A patch of leucines and alanines on a helix, with an arginine among them and a glycine-bearing loop alongside, poses a mixed chemical problem: a binder has to cover nonpolar surface while accommodating charged and backbone groups. The target here was a bacterial pyridoxamine 5'-phosphate oxidase N-terminal domain-containing protein.

Target sequence: MKELFAFLAEHRAMHLATAGGGGPHAAALFYALDPRPFRLIFLSARETRHIQEILRDPRAAASVAFAGAEPREIRGAQLWGRVAAPRDATACLLRYLARFAEAGNYLPGDVLSHLWEFRVERARWIDNREGFGHRLEWSFPRGDGGDGPSGL

The starting binder had 68 residues: MKKYKFEVLAKGQKEKFDEFIDEVEEQMKILGQKKLSLKVVEILLEDFAKNTDDVDVEIVRKKIIKSN

Folding the sequences together gives this model.
């Protein structure tokens, strides 16, 4: 687990895969790691295809990879989870700006409506330096229970 | 480079405002951040006011003029 979080903190871009549009779609996005709860925080306008797909189906996957010069240098994180608007937007904005300080100079006034959290439910760590195909896997409790209104 | 002192006028909900400021300061401490840009401060205060009933918050900018 330490290696996975260290890798995610070192890198700054993910490929987010969404499926709410009738087939797979992927977008490259800058992210900030929050280790507790385990999530990747990113900014995106609601009008983008990947956000429109998430609004239909919040399930997503993400890849963060380092290819290196040789196949034995390949490392990566494969993540599965759900994207939603965060309930704690202030904390998410501050964490994003801690990773991307220059973004604070370009923020629109409605930036908090552009914040998203990818909550990680499953992770696979791949590290070919430990042997080709070396991998570790984890599962995490779903962060927001997803309960609808009860009793009404 | 000009430096400014800002005052925030807040009416109502003092306890909630103090809690909000404490949370921002705690997050900054955890993240190793020592300052926020004015734009970020404006965004956070506007969000607090939008999500907190019976509160009115205004940033009042005062210019500080150095003599040297």
């Amino acid at each position: 687990m330490k290696e996975l979080f260290a890798f995610l903190a070192e890198h700054r871009a993910m490929h987010l895969a969404t499926a709410g549009g009738g087939g797979p779609h992927a977008a490259a996005l800058f992210y900030a790691l929050d280790p507790r709860p385990f999530r990747l925080i990113f900014l995106s306008a609601r009008e983008t295809r990947h956000i429109q797909e998430i609004l239909r189906d919040p399930r997503a996957a993400a890849s963060v990879a380092f290819a290196g010069a040789e196949p034995r240098e390949i490392r990566g994180a494969q993540l599965w989870g759900r994207v939603a608007a965060p309930r704690d937007a202030t904390a998410c904005l501050l964490r994003y700006l801690a990773r991307f300080a220059e973004a604070g100079n370009y923020l629109p006034g409605d930036v908090l409506s552009h914040l998203w959290e990818f909550r990680v439910e499953r992770a696979r760590w791949i590290d070919n330096r430990e042997g080709f195909g070396h991998r570790l896997e984890w599962s995490f409790p779903r962060g927001d229970g997803g309960d609808g209104p009860s009793g009404l | 480079m000009k430096k400014y002192k800002f005052e925030v006028l807040a009416k109502g909900q003092k306890e909630k405002f103090d809690e909000f400021i404490d949370e921002v300061e705690e997050q900054m401490k955890i993240l190793g951040q020592k300052k926020l840009s004015l734009k970020v401060v404006e965004i956070l205060l506007e969000d607090f006011a939008k999500n907190t009933d019976d509160v009115d918050v205004e940033i009042v900018r005062k210019k500080i003029i150095k003599s040297n």

All structures and binding effects were computed, and none was measured. Each candidate made a few swaps in the parent sequence, the best binder up to that point, and was compared with it.

## Candidate 1

The first swaps were I30N, L31I and I43F. In binder helix 1, I30 grazed target R95 and L31 lay against target L94, R95 and A98. In helix 2, I43 met target L107, V111 and L112.

The predicted call was reduced binding, and the swaps were dropped. The binder could not be placed reliably. Reshaping two well-engaged side chains may have spoiled the fit, though no swap was tested alone.

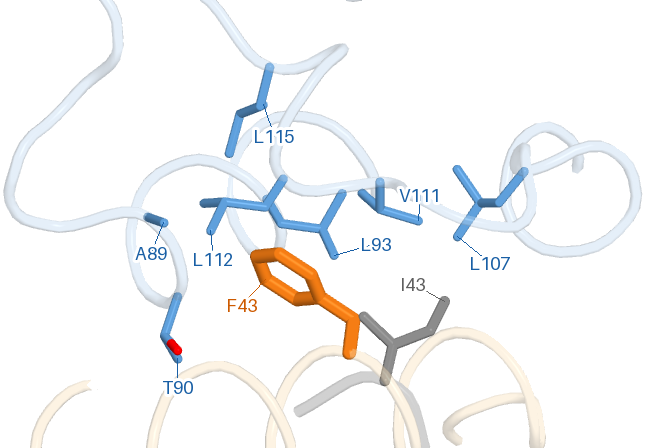
Binder swap I43F near target L107, V111 and L112, with the old side chain gray, the new one orange and target residues blue. Throughout, dashed lines are the polar contacts of just the one model drawn; the text goes by what most predictions agree on, which may be fewer bonds.

## Candidate 2

F20G removed a helix 1 ring that brushed target T90, and I43K replaced the isoleucine facing target L107, V111 and L112.

For predicted binding, the pair was harmful, and it was discarded. No dependable pose emerged. Lysine would bring a charge to a nonpolar patch and glycine tends to loosen helices, so either could have been responsible.

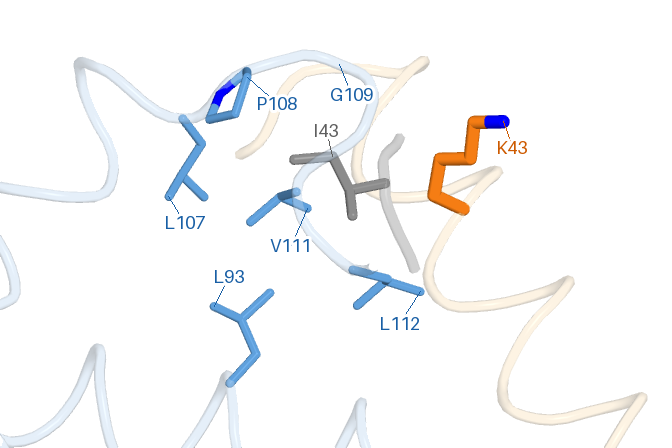
Binder swap I43K beside target L107, V111 and L112.

## Candidate 3

I30V and L44V shortened two binder side chains. I30 had been at the edge of target R95, and L44, in helix 2, rested on target T90.

Carrying these, the binder was essentially unchanged in predicted binding, so the parent stayed. V44 still reached T90, while V30 made no lasting contact. A smaller nonpolar residue apparently sufficed at 44, and the light touch at 30 seemed to be worth little.

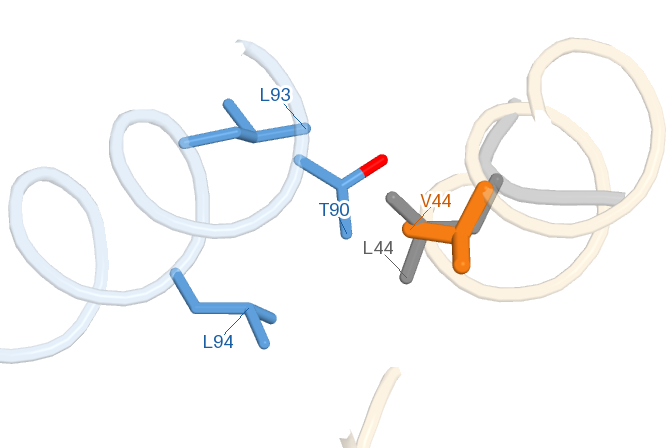
Binder swap L44V with target T90, L93 and L94.

## Candidate 4

L31F put a ring where leucine met target L94, R95 and A98. V40L lengthened the helix 2 valine that sat against target L97.

With these swaps, modelled binding came out weaker than for the parent, which was retained. The binder's position was uncertain. Both swaps preserved nonpolar character, which suggested a problem of size or shape at one or both sites.

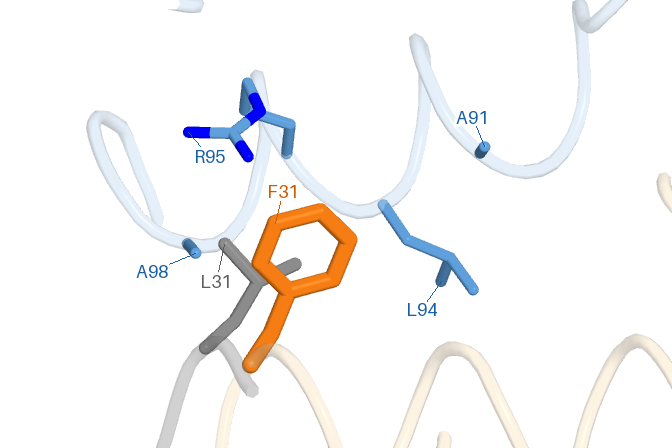
Binder swap L31F among target A91, L94, R95 and A98.

## Candidate 5

Q33I changed a glutamine in the loop after binder helix 1 that touched target A98. E46L changed a helix 2 glutamate with no persistent target contact.

Predicted affinity improved over the parent, and both swaps were carried forward. I33 kept A98 and added target L94, while L46 stayed off the target. Extra nonpolar burial at 33 was the likelier cause, although the two were not separated.

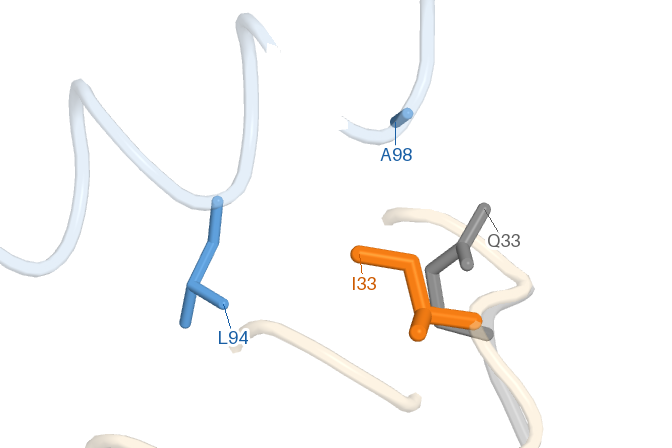
Binder swap Q33I next to target L94 and A98.

## Candidate 6

This candidate combined I30W, L31D and V40W. Binder I30 now had no regular partner, L31 covered target L94, R95 and A98, and V40 met target L97.

The prediction was sharply reduced binding, and none was kept. No credible complex formed. Aspartate at 31 would be costly to bury against leucine and alanine, and tryptophan may have been too large at 40.

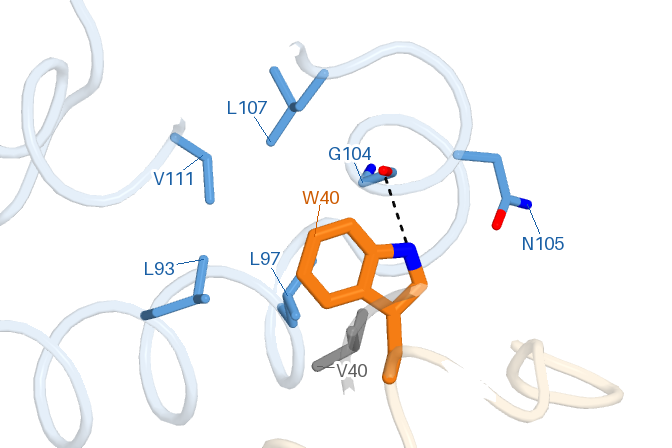
Binder swap V40W near target L97, G104 and L107.

## Candidate 7

V41A, in binder helix 2, and D53E, in the following loop, altered residues that made no consistent contact with the target.

For predicted binding, the swaps were inconsequential, and the parent stood. Neither new residue engaged the target, which probably explained the flat result. Elsewhere, binder L36 lost its contact with target L94 at no evident cost.

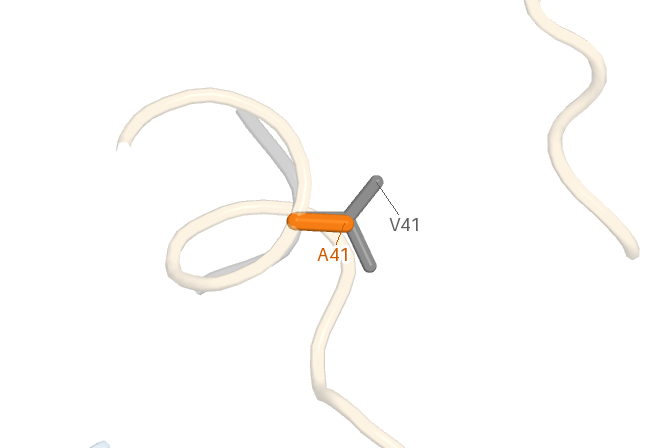
Binder swap V41A, with no target residue near enough to be drawn.

## Candidate 8

Q27L replaced a helix 1 glutamine lying against target A91 and L94. S37P replaced a loop serine just within reach of target G104.

Carrying both, the binder was improved in predicted binding and became the parent sequence. L27 kept the same partners, and P37 settled against G104. Leucine plausibly suited that nonpolar surface better than an amide, and proline may have stiffened the loop. Their shares of the gain were unresolved.

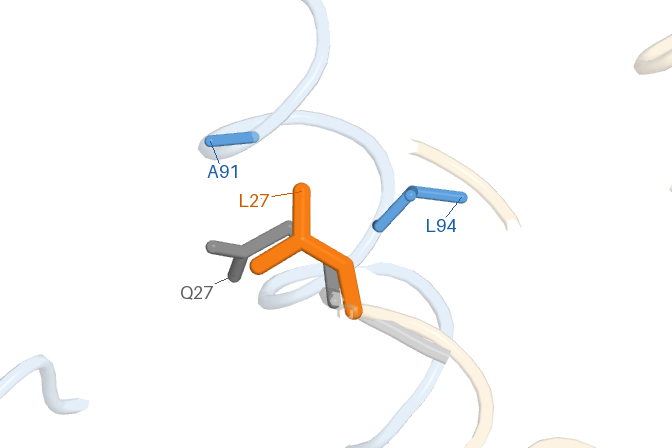
Binder swap Q27L facing target A91 and L94.

## Candidate 9

The swaps were L36M, L44H and D47G. Binder loop residue L36 leaned on target L94, while L44 and D47, in helix 2, touched target T90 and L112 respectively.

With these, computed binding came out much weaker, and the parent was kept. The binding mode could not be determined. Histidine brought polarity to a site where valine had been tolerated, and glycine may have destabilized the helix, but the blame could not be assigned.

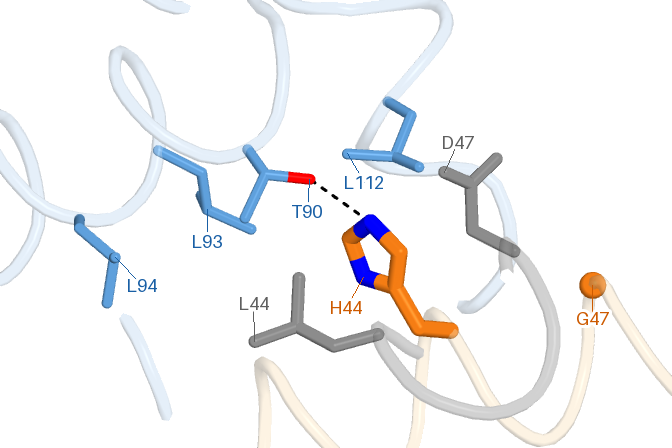
Binder swaps L44H and D47G near target T90, L94 and L112.

## Candidate 10

E23A, V40I and N51K came together. Of the old binder residues, only V40 held contacts, with target L97 and G104. E23, in helix 1, and N51, in helix 2, had no stable partners.

Predicted affinity rose above the parent's, and all three were adopted. I40 met target L97 and L107, while binder I43 lost L107. K51 skimmed target A89, and A23 made no firm contact. Isoleucine may have filled the space at 40 while keeping valine's branching near the backbone, which leucine and tryptophan lack, but its effect was not isolated.

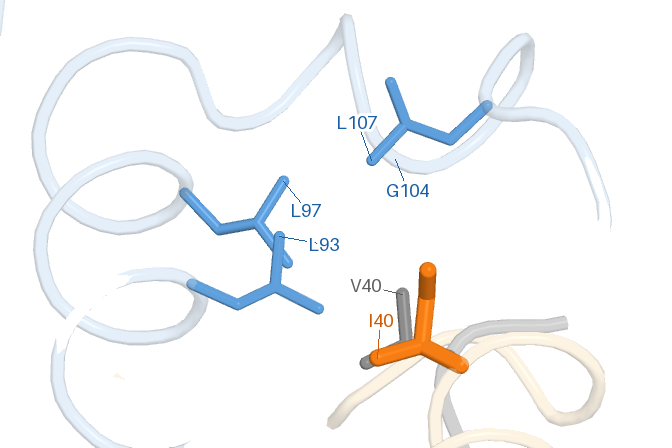
Binder swap V40I with target L97, G104 and L107.

## Candidate 11

M28I, in binder helix 1, and L36E, in the loop, changed two residues that both bore on target L94.

The predicted call was a steep loss of binding, and the pair was rejected. The binder found no well-defined position. A carboxylate beside L94 was a plausible cause, though isoleucine may also have lacked methionine's reach.

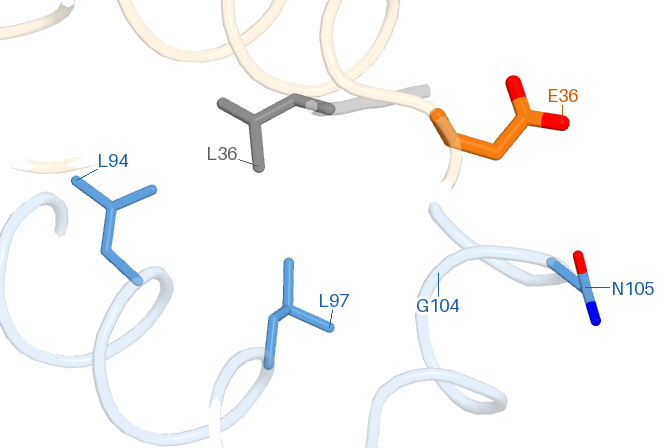
Binder swap L36E near target L94, L97 and G104.

## Candidate 12

L27A trimmed the binder leucine covering target A91 and L94. K39E reversed the charge of a helix 2 lysine that hydrogen-bonded to the backbone of target L107.

For predicted binding, this was very harmful, and the parent remained. A27 only grazed L94, and E39 had no sustained contact. Both losses probably mattered: alanine covers little surface, and a glutamate side chain cannot replace lysine as a hydrogen-bond donor.

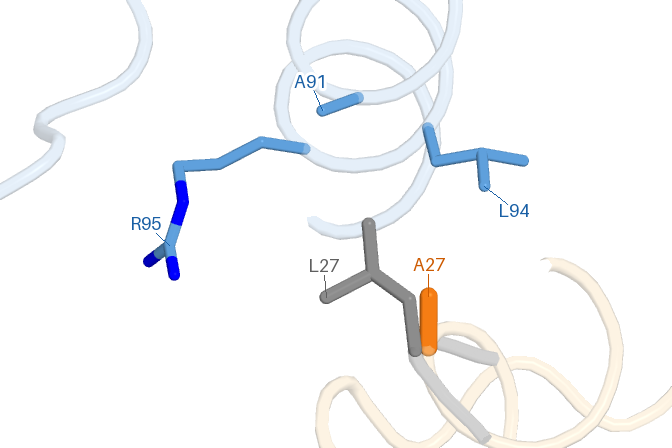
Binder swap L27A opposite target A91, L94 and R95.

## Candidate 13

L27S and I33V changed binder residues sharing target L94, with L27 also touching target A91 and I33 target A98.

Carrying them, the binder was severely impaired in predicted binding, and they went no further. No trustworthy pose was obtained. Both swaps shortened side chains around L94. Since glutamine had been workable at 27, lost length seemed a better explanation there than polarity alone.

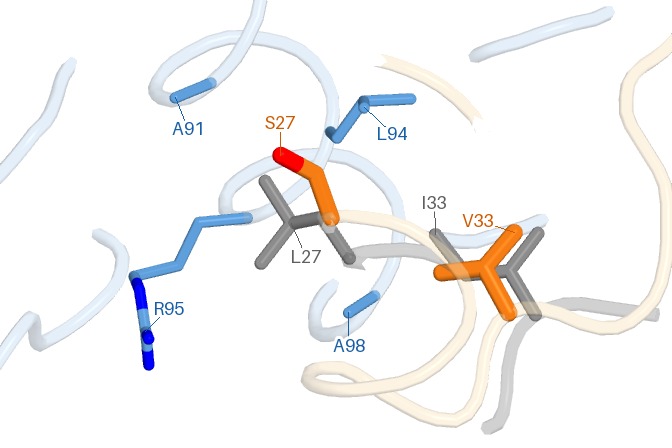
Binder swaps L27S and I33V with target A91, L94 and A98.

## Candidate 14

I30E, in binder helix 1, and K63A, in helix 3, replaced residues that had no enduring target contact in the parent.

With this pair, predicted binding came out much stronger, and it became the parent sequence. E30 formed a salt bridge with target R95, binder L44 gained target L112, and A63 stayed clear of the target. The charge pairing was the likely source, and one that asparagine, valine and tryptophan could not have offered, though K63A was not tested separately.

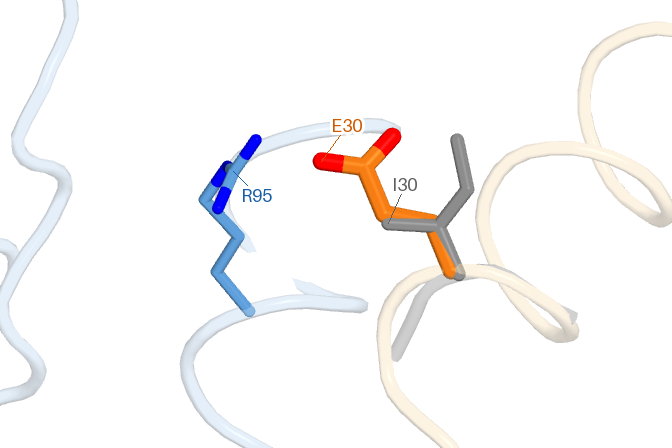
Binder swap I30E beside target R95.

## Candidate 15

V24P changed a helix 1 valine in light contact with target T90, L94 and L152. P37I changed the loop proline resting on target G104.

Predicted affinity declined steeply from the parent, and neither was taken up. The complex was poorly defined. Proline within a helix breaks backbone hydrogen bonding, and removing the loop proline may have added to the damage.

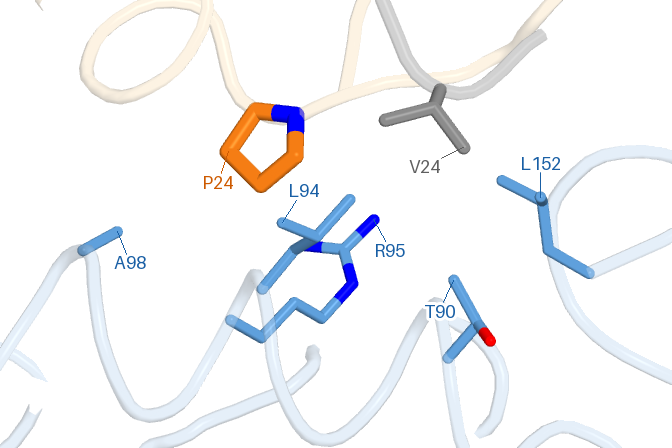
Binder swap V24P, overlaid on the earlier design's pose, near target T90, L94 and L152.

## Candidate 16

V24Y enlarged the binder valine that brushed target T90, L94 and L152. L44R replaced the leucine against target T90 and L112.

The prediction was greatly reduced binding, so the parent was left as it was. The binder again had no reliable placement. Tyrosine may have crowded the interface, and arginine would have put a charge against largely nonpolar partners.

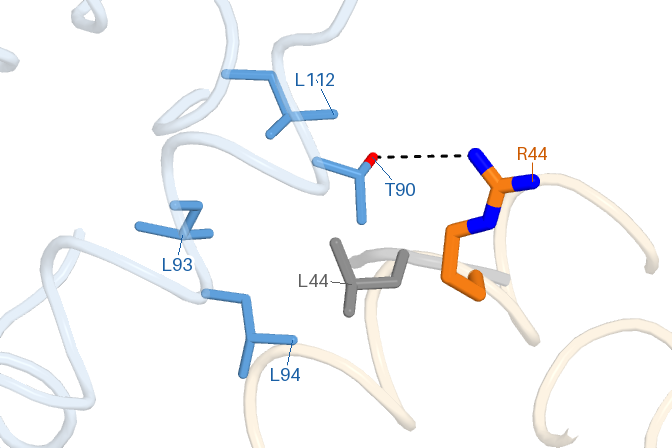
Binder swap L44R near target T90, L94 and L112.

## What the predictions favored

Candidate 14 was the best overall, with a confidently modelled interface and far better predicted binding than the start. It carried E23A, Q27L, I30E, Q33I, S37P, V40I, E46L, N51K and K63A.

Final sequence: MKKYKFEVLAKGQKEKFDEFIDAVEELMKELGIKKLPLKIVEILLLDFAKKTDDVDVEIVRKAIIKSN

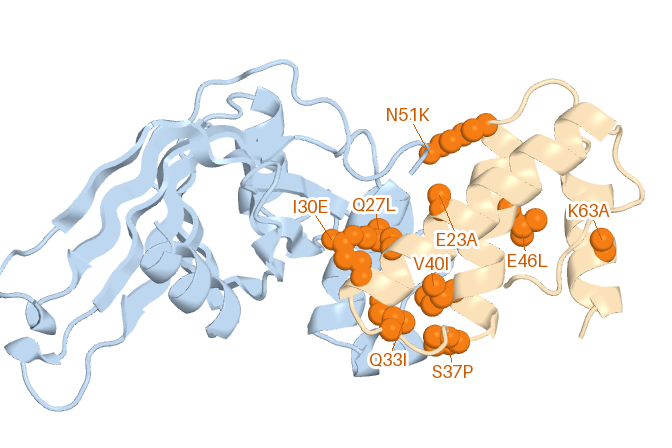
The final complex, with the target pale blue, the binder pale orange and side chains that differ from the start as orange spheres.

The predictions favored medium-sized nonpolar side chains around target L94, supplied by binder L27, M28, L31, I33 and L36. Binder I40, I43 and L44 extended that cover over target L97, L107, V111, L112 and T90, with valine tolerated at 44. Binder P37 suited target G104, F20 and A23 met target L152, and D47 touched target L112. The favored polar contacts were a glutamate at binder position 30 for target R95 and a donor, lysine, at 39 for the backbone of target L107.

Because swaps always came in groups, the cautions were inferences. The predictions disfavored candidates with charges at binder positions 31, 36, 43 or 44, aromatic rings at 24, 31, 40, 43 or 44, short side chains at 27, an acid at 39, or glycine or proline introduced into the contacting helices.